Target, a histidine triad (HIT) family protein: MAEDCIFCRIVAGDIPGRIVAETDHAVAFLDANPLAPGHTLVVPREHYARLDEIPSDEAADLFGAVHDITDSVEAAVDADAVSIGINDGEAAGQEVPHTHVHLVPRFEGDGGGPFHAINPNSEQPSDAELDEIADAIRDA

Starting minibinder, 69 residues: SPDFGEFAALAELFARAGRNAKSKDEADKYFDVVDELIELGRKNGFPEYELEYMREVRRENREAWEARQ

Computed backbone of the complex, before any changes:
Amino acid sequence: MAEDCIFCRIVAGDIPGRIVAETDHAVAFLDANPLAPGHTLVVPREHYARLDEIPSDEAADLFGAVHDITDSVEAAVDADAVSIGINDGEAAGQEVPHTHVHLVPRFEGDGGGPFHAINPNSEQPSDAELDEIADAIRDA
Amino acid sequence: SPDFGEFAALAELFARAGRNAKSKDEADKYFDVVDELIELGRKNGFPEYELEYMREVRRENREAWEARQ
């Protein structure tokens, strides 16, 4: 547990949280500053700032927890859908340096955008650049 | 501080819980949580205006609770 991490303190019970689910390696609790009713965070129990720091078995358990709770979150607030996402790294907007998966309930007409509304203002790659990127990902 | 929004939301939540407490022991419990959030923010290097925001939230809600006694 990281002494200076607010999510670690919530997972440990040192700072009260509204815990809604727990697995061997994950805890789900309500976001205190919710984007919508039922906005839920699912976090690893151990302190990992970035997604690639999480051991494979713990990552599998984390995303299993996300899978298992999403319908419950949606049903609890009568949502029409759920946006699920991670800001992994400061450039993506990560504010707390402890990996957290957002489950954000969505409602018809709520005015929110989809993930494709993320617009980093990048030039469109050529076919050759796409092939090179694909190769680089496979070889990493 | 990038995580100040989460700290502020928790401080507000627990300060309101303290304001609405029905006993001194319950009020003290909730205001102690706000104090822990302020100390954790200080340890994380939050600028003074962010710490002072949480202190003011604590103070205003504690005064409101005391005024009802």

The site combines a helical stretch of the target (Ile6, Phe7, Arg9, Ile10) with loops at Glu3 to Cys5, Asp14 to Pro16, Arg18, Asp31 to Asn33, and Glu95 and Val96. The binder meets it mainly through its first two helices. All structures and outcomes here are computed, and none of these binders has been made or assayed. Each design is compared with its parent, the best design up to that point.

## Design 1: positions 2, 5, 33 and 40

The binder's mutations are Pro2 to His, Gly5 to Leu, Val33 to Ile and Leu40 to Lys. In the parent, Pro2 touches target Glu95, Gly5 has no consistent partner, Val33 meets target Pro16, and Leu40 lies against target Asp4 and Ile6. The design ranks worse and is dropped. It has no reliable placement on the target. A charge beside target Ile6 may be costly, but no mutation is isolated.

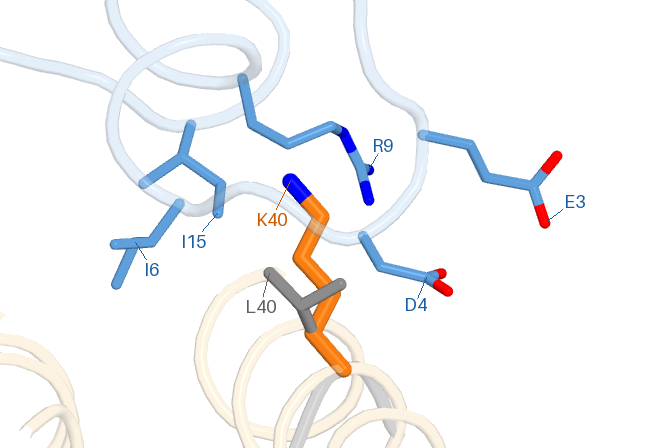
Leu40 to Lys, overlaid on the parent's pose, with the old side chain gray, the new one orange, and target residues including Asp4 and Ile6 blue. Here and below, any dashes link polar atoms that lie close in one sampled model; the discussion ignores those that don't recur across predictions.

## Design 2: position 33

Val33 to Leu lengthens a helix 2 side chain that rests on target Pro16. Computed binding goes up, and this becomes the parent. Leu33 keeps that contact, while target Ile15 gains packing from binder Phe14 and loses it from binder Leu37. The benefit may come from this local repacking more than from leucine itself.

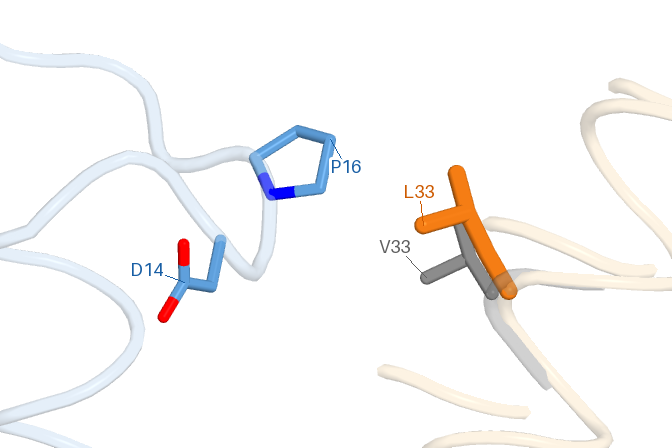
Val33 to Leu, with target Asp14 and Pro16.

## Design 3: position 7

Phe7 to Trp enlarges a helix 1 ring that sits against target Ile6. This is predicted to impair binding severely, so Phe7 stays. No dependable bound arrangement emerges, possibly because the fused rings need more room than the position offers.

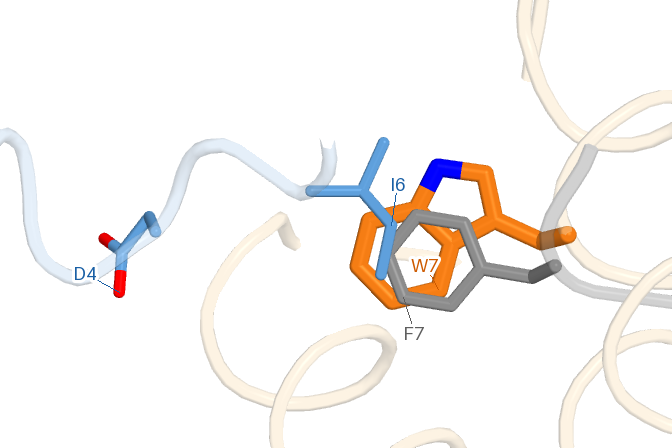
Phe7 to Trp, with target Asp4 and Ile6.

## Design 4: positions 3, 7, 33 and 37

This design combines Asp3 to Glu, Phe7 to Val, Leu33 to Phe and Leu37 to Phe. The first three original residues touch target Val96, Ile6 and Pro16 respectively, and Leu37 grazes target Ile6 and Ile15. It ranks far worse, and the parent stands. Its position on the target is uncertain. Removing bulk from helix 1 while adding it to helix 2 could distort the binding face.

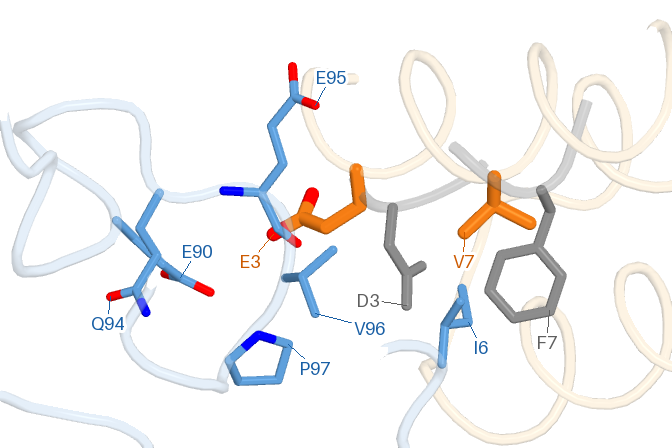
Asp3 to Glu and Phe7 to Val, with target residues including Ile6, Glu95 and Val96.

## Design 5: position 37

Leu37 to Tyr replaces a helix 2 residue in light contact with target Ile6 and Ile15. Computed binding goes down sharply, and the mutation is discarded. New contacts cannot be assigned with confidence. A rigid ring with a polar tip probably fits poorly beside these isoleucines.

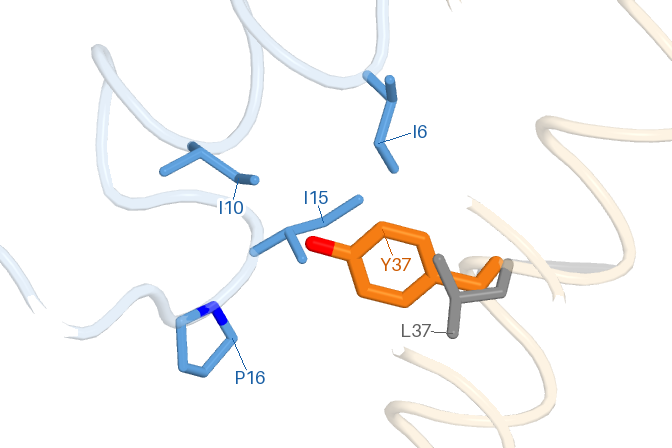
Leu37 to Tyr, overlaid on the parent's pose, with target Ile6, Ile10, Ile15 and Pro16.

## Design 6: position 6

Glu6 to Leu removes a helix 1 acid that touches target Phe7 and lies near the likewise negative target Asp31. The mutation is predicted to improve binding and is carried forward. Leu6 contacts both Ile6 and Phe7 of the target. Relief of charge repulsion and added hydrophobic contact likely outweigh the packing lost between binder Asp3 and target Val96, and between binder Ala9 and target Ala32.

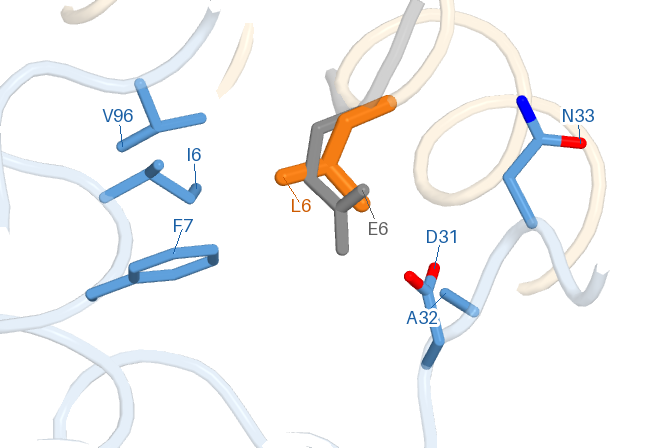
Glu6 to Leu, with target residues including Ile6, Phe7 and Asp31.

## Design 7: positions 5, 10, 14 and 40

Gly5 to Ser comes with Leu10 to Ile, Phe14 to Ile and Leu40 to Tyr. In the parent, Gly5 brushes target Asn33, Leu10 meets target Ile6 and Ala32, Phe14 covers target Ile15 and Pro16, and Leu40 touches target Asp4 and Ile6. The combination ranks far worse and is set aside. It yields no trustworthy complex, perhaps because several hydrophobic contacts change shape at once.

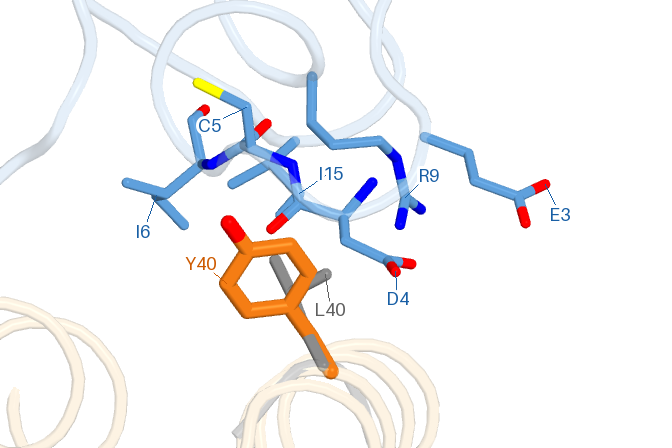
Leu40 to Tyr, overlaid on the parent's pose, with target residues including Asp4, Ile6 and Arg9.

## Design 8: position 37

Leu37 to Ile moves the branch point of a side chain that only just reaches target Ile6 and Ile15. Predicted binding is about the same, so the parent keeps leucine. Ile37 settles against target Ile15, suggesting that either aliphatic shape fits.

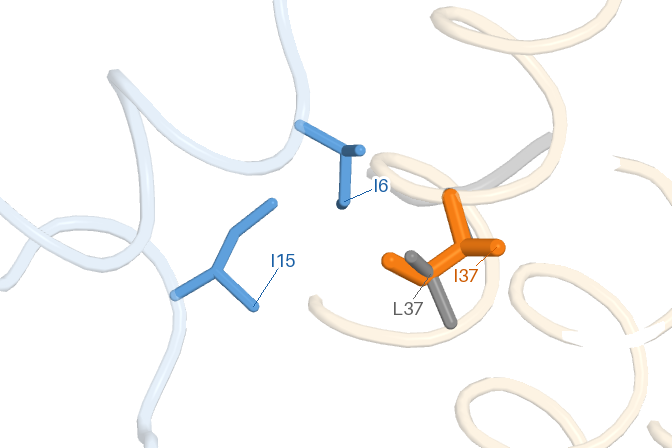
Leu37 to Ile, with target Ile6 and Ile15.

## Design 9: positions 14, 33, 43 and 44

The mutations are Phe14 to Ile, Leu33 to Lys, Lys43 to His and Asn44 to Arg. Phe14 and Leu33 share target Pro16, with Phe14 also on target Ile15. Lys43 and Asn44 touch target Asp4, and Asn44 hydrogen bonds to its backbone. Computed binding goes down steeply, and none is kept. The binding mode is unresolved, though disturbing both a nonpolar patch and a backbone hydrogen bond is a plausible cause.

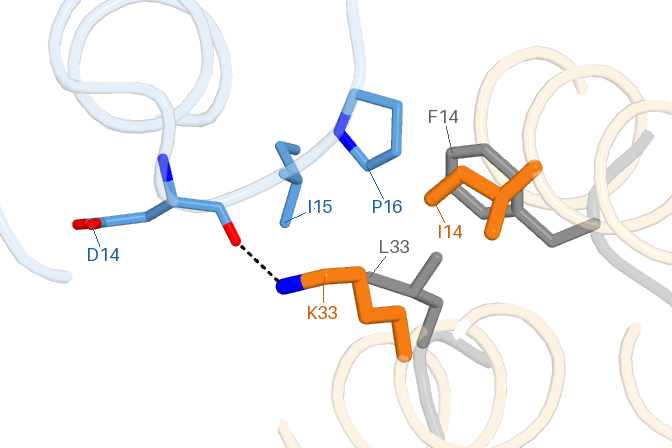
Phe14 to Ile and Leu33 to Lys, with target Asp14, Ile15 and Pro16.

## Design 10: position 10

Leu10 to Phe puts a ring where helix 1 meets target Ile6 and Ala32. The design ranks worse, so Leu10 remains. Phe10 keeps both partners and also reaches target Ile10. These contacts do not explain the loss, although the ring may be a strained fit.

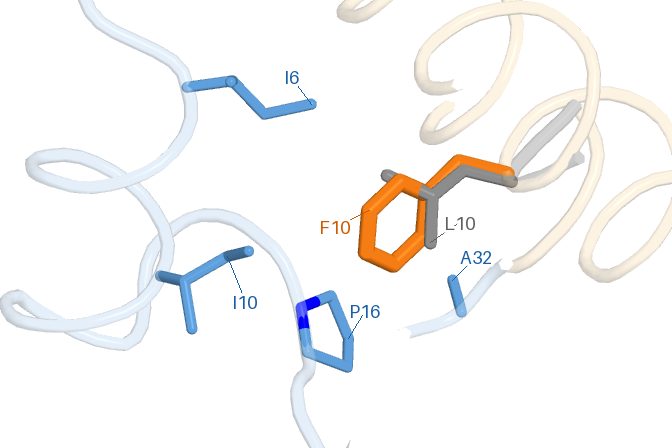
Leu10 to Phe, with target Ile6, Ile10, Pro16 and Ala32.

## Design 11: positions 9, 14 and 40

Here Ala9 to His joins Phe14 to Tyr and Leu40 to Val. Ala9 sits against target Asn33, Phe14 against target Ile15 and Pro16, and Leu40 against target Asp4 and Ile6. Together they are predicted to impair binding greatly, and the parent is retained. The binder cannot be placed reliably. Crowding at position 9 or shorter reach at position 40 could contribute.

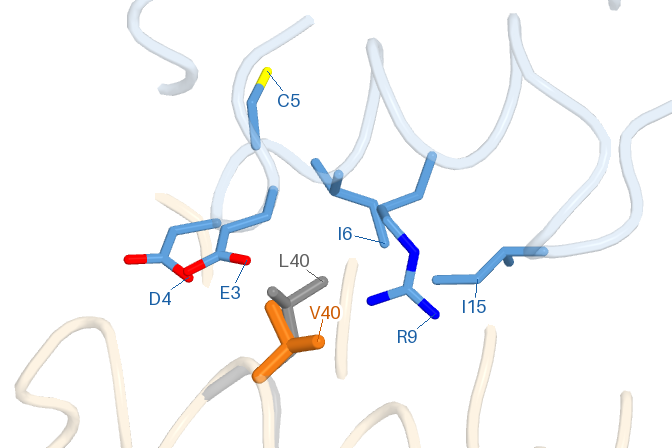
Leu40 to Val, overlaid on the parent's pose, with target residues including Asp4 and Ile6.

## Design 12: positions 2, 33, 37 and 43

This design carries Pro2 to Asn, Leu33 to Tyr, Leu37 to Tyr and Lys43 to Asn. Pro2 contacts target Glu95, Leu33 target Pro16 and Lys43 target Asp4, while Leu37 skims target Ile6 and Ile15. It ranks far worse and is dropped. No clear interface is modelled. Tyr37 may be enough to explain this, given its effect alone in design 5.

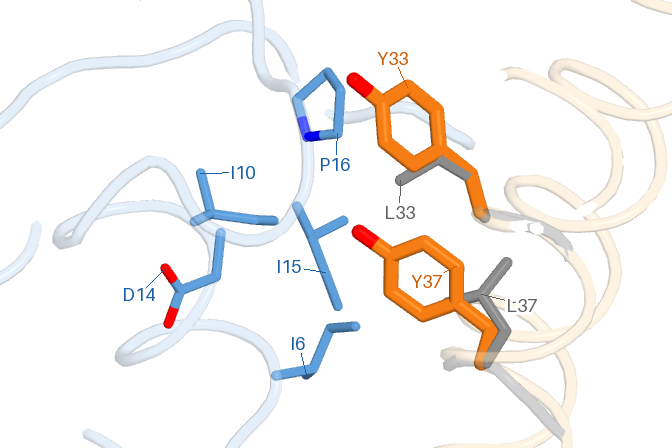
Leu33 to Tyr and Leu37 to Tyr, overlaid on the parent's pose, with target residues including Ile6, Ile15 and Pro16.

## Design 13: position 7

Phe7 to Tyr adds a hydroxyl to the ring on target Ile6. Computed binding is essentially unchanged, and the parent stays. Tyr7 holds the same contact, and binder Ala9 regains target Ala32. The position seems to accept either single ring more readily than tryptophan.

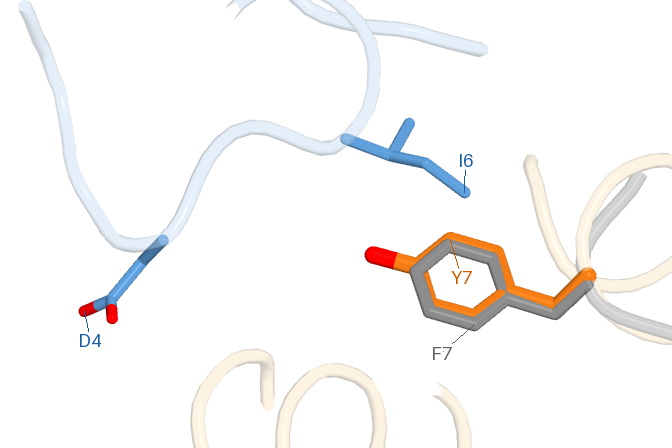
Phe7 to Tyr, with target Asp4 and Ile6.

## Design 14: position 13

Leu13 to Gln alters a helix 1 residue that scarcely reaches target Arg18. The design ranks better and becomes the parent. Gln13 hydrogen bonds to that arginine, and binder Ala9 again meets target Ala32. An amide probably suits this polar edge better than leucine, whose side chain cannot hydrogen bond.

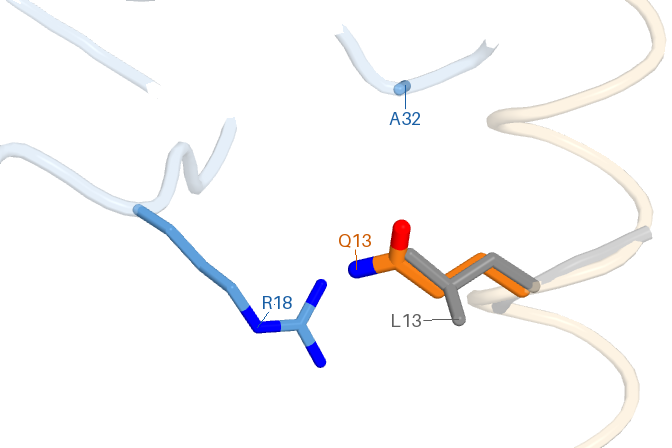
Leu13 to Gln, with target Arg18 and Ala32.

## Design 15: position 3

Asp3 to Arg reverses a charge at the start of helix 1, in marginal contact with target Glu95 and Val96. Computed binding goes down, and arginine is not adopted. Arg3 hydrogen bonds to the backbone of target Glu95 and lies along target Glu95, Val96 and Pro97, so the contacts leave the result unexplained. One possibility is that positive charge is unfavorable at the helix's amino end.

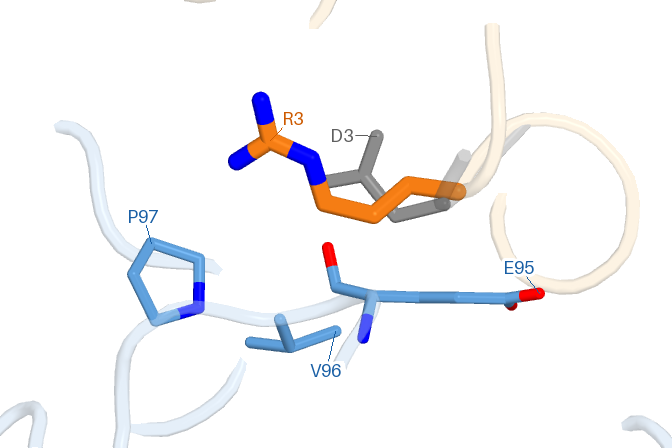
Asp3 to Arg, with target Glu95, Val96 and Pro97.

## Design 16: position 36

Glu36 to Leu replaces the helix 2 acid that forms a salt bridge with target Arg9. The design ranks about level with the parent, which is kept. Leu36 touches target Ile15, while binder Leu40 loses target Ile6. The new hydrophobic contact may roughly offset what is given up.

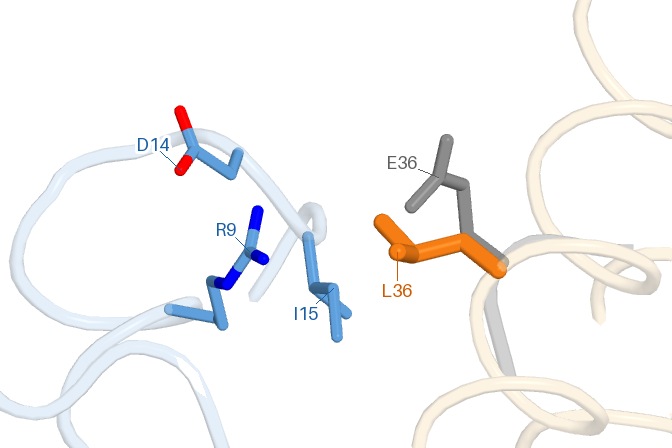
Glu36 to Leu, with target Arg9, Asp14 and Ile15.

## Design 17: positions 7, 14, 33 and 36

The mutations are Phe7 to Tyr, Phe14 to Asn, Leu33 to Val and Glu36 to Leu. In the parent, Phe7 touches target Ile6, Phe14 target Ile15 and Pro16, and Leu33 target Pro16, while Glu36 pairs with target Arg9. The set is predicted to improve binding, and all four are carried forward.

Tyr7 stays on target Ile6, and Asn14 only grazes target Pro16. Val33 spans target Ile15 and Pro16, Leu36 meets target Asp14 and Ile15, and binder Leu10 and Leu37 also close on target Ile15. Binder Gln13 moves its hydrogen bond from target Arg18 to the backbone of target Ala32, a residue that binder Ala9 loses. Repacking around target Ile15 may explain the gain, but no single mutation can be credited.

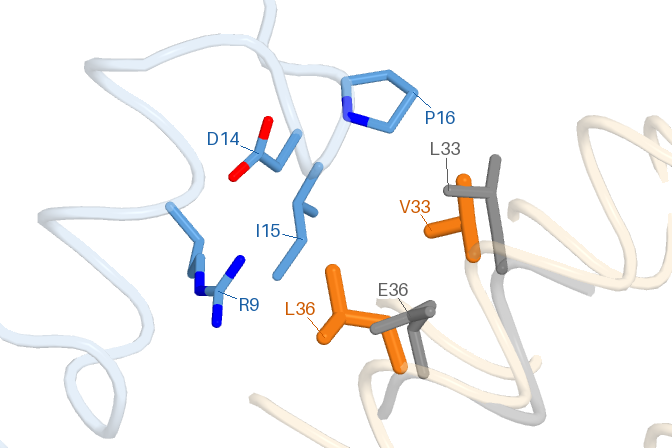
Leu33 to Val and Glu36 to Leu, with target Arg9, Asp14, Ile15 and Pro16.

## Design 18: positions 3, 37 and 56

Asp3 to Ala comes with Leu37 to Ile and Glu56 to Arg. In this parent, Asp3 touches target Glu95, Leu37 meets target Ile6 and Ile15, and Glu56 in helix 3 has no lasting target contact. Computed binding goes up, and the mutations are kept. Ala3 retains target Glu95, Ile37 retains target Ile15, and Arg56 gains no steady partner. Binder Ala9 recovers target Ala32, while binder Leu6 loses target Ile6 and binder Leu10 loses target Ile15. Less negative charge facing an acidic site may help, though the effects cannot be separated.

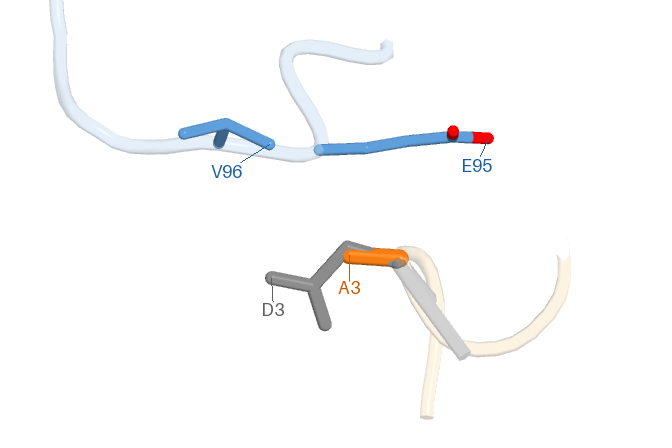
Asp3 to Ala, with target Glu95 and Val96.

## What the predictions favor

Design 18 is the best overall, ranking far better than the start, with a confidently predicted interface. Its sequence: SPAFGLYAALAEQNARAGRNAKSKDEADKYFDVVDLIIELGRKNGFPEYELEYMRRVRRENREAWEARQ

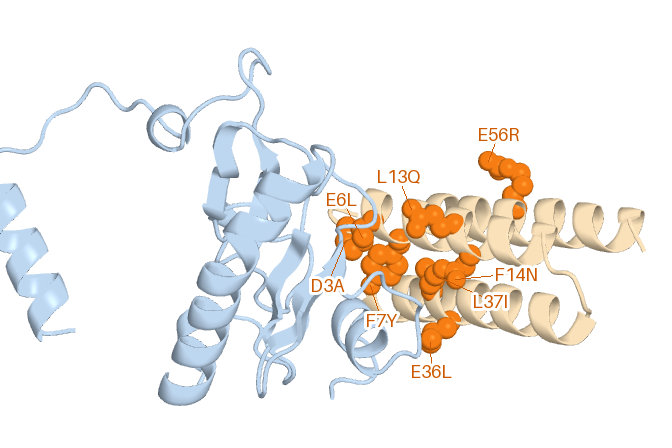
The whole final complex, with the target pale blue, the binder pale orange, and side chains that differ from the start as orange spheres.

The predictions favor a hydrophobic binder face fitted to target Ile6, Phe7, Ile15 and Pro16. On binder helix 1, that means leucine rather than an acid at position 6, phenylalanine or tyrosine at 7, and leucine at 10. On helix 2, it means aliphatic side chains: leucine or valine at 33 depending on the neighbors, and leucine or isoleucine at 37. Leucine at 36 is neutral alone, but belongs to a favored combination that also gives up the ring at 14.

At the polar rim, the predictions favor a hydrogen-bonding glutamine at binder position 13 and accept a small alanine at 3. The best design also keeps Pro2 on target Glu95, Ala9 on target Ala32 and Asn33, Leu40 on target Asp4 and Ile6, Lys43 paired with target Glu3 and Asp4, and Asn44 bonded to the backbone of target Asp4. These five are only mutated in groups, so their individual importance is uncertain.

The binder residues to avoid are tryptophan at 7, phenylalanine at 10, tyrosine at 37 and arginine at 3. At these positions the bulkier side chain is predicted to impair binding, even where it touches more of the target.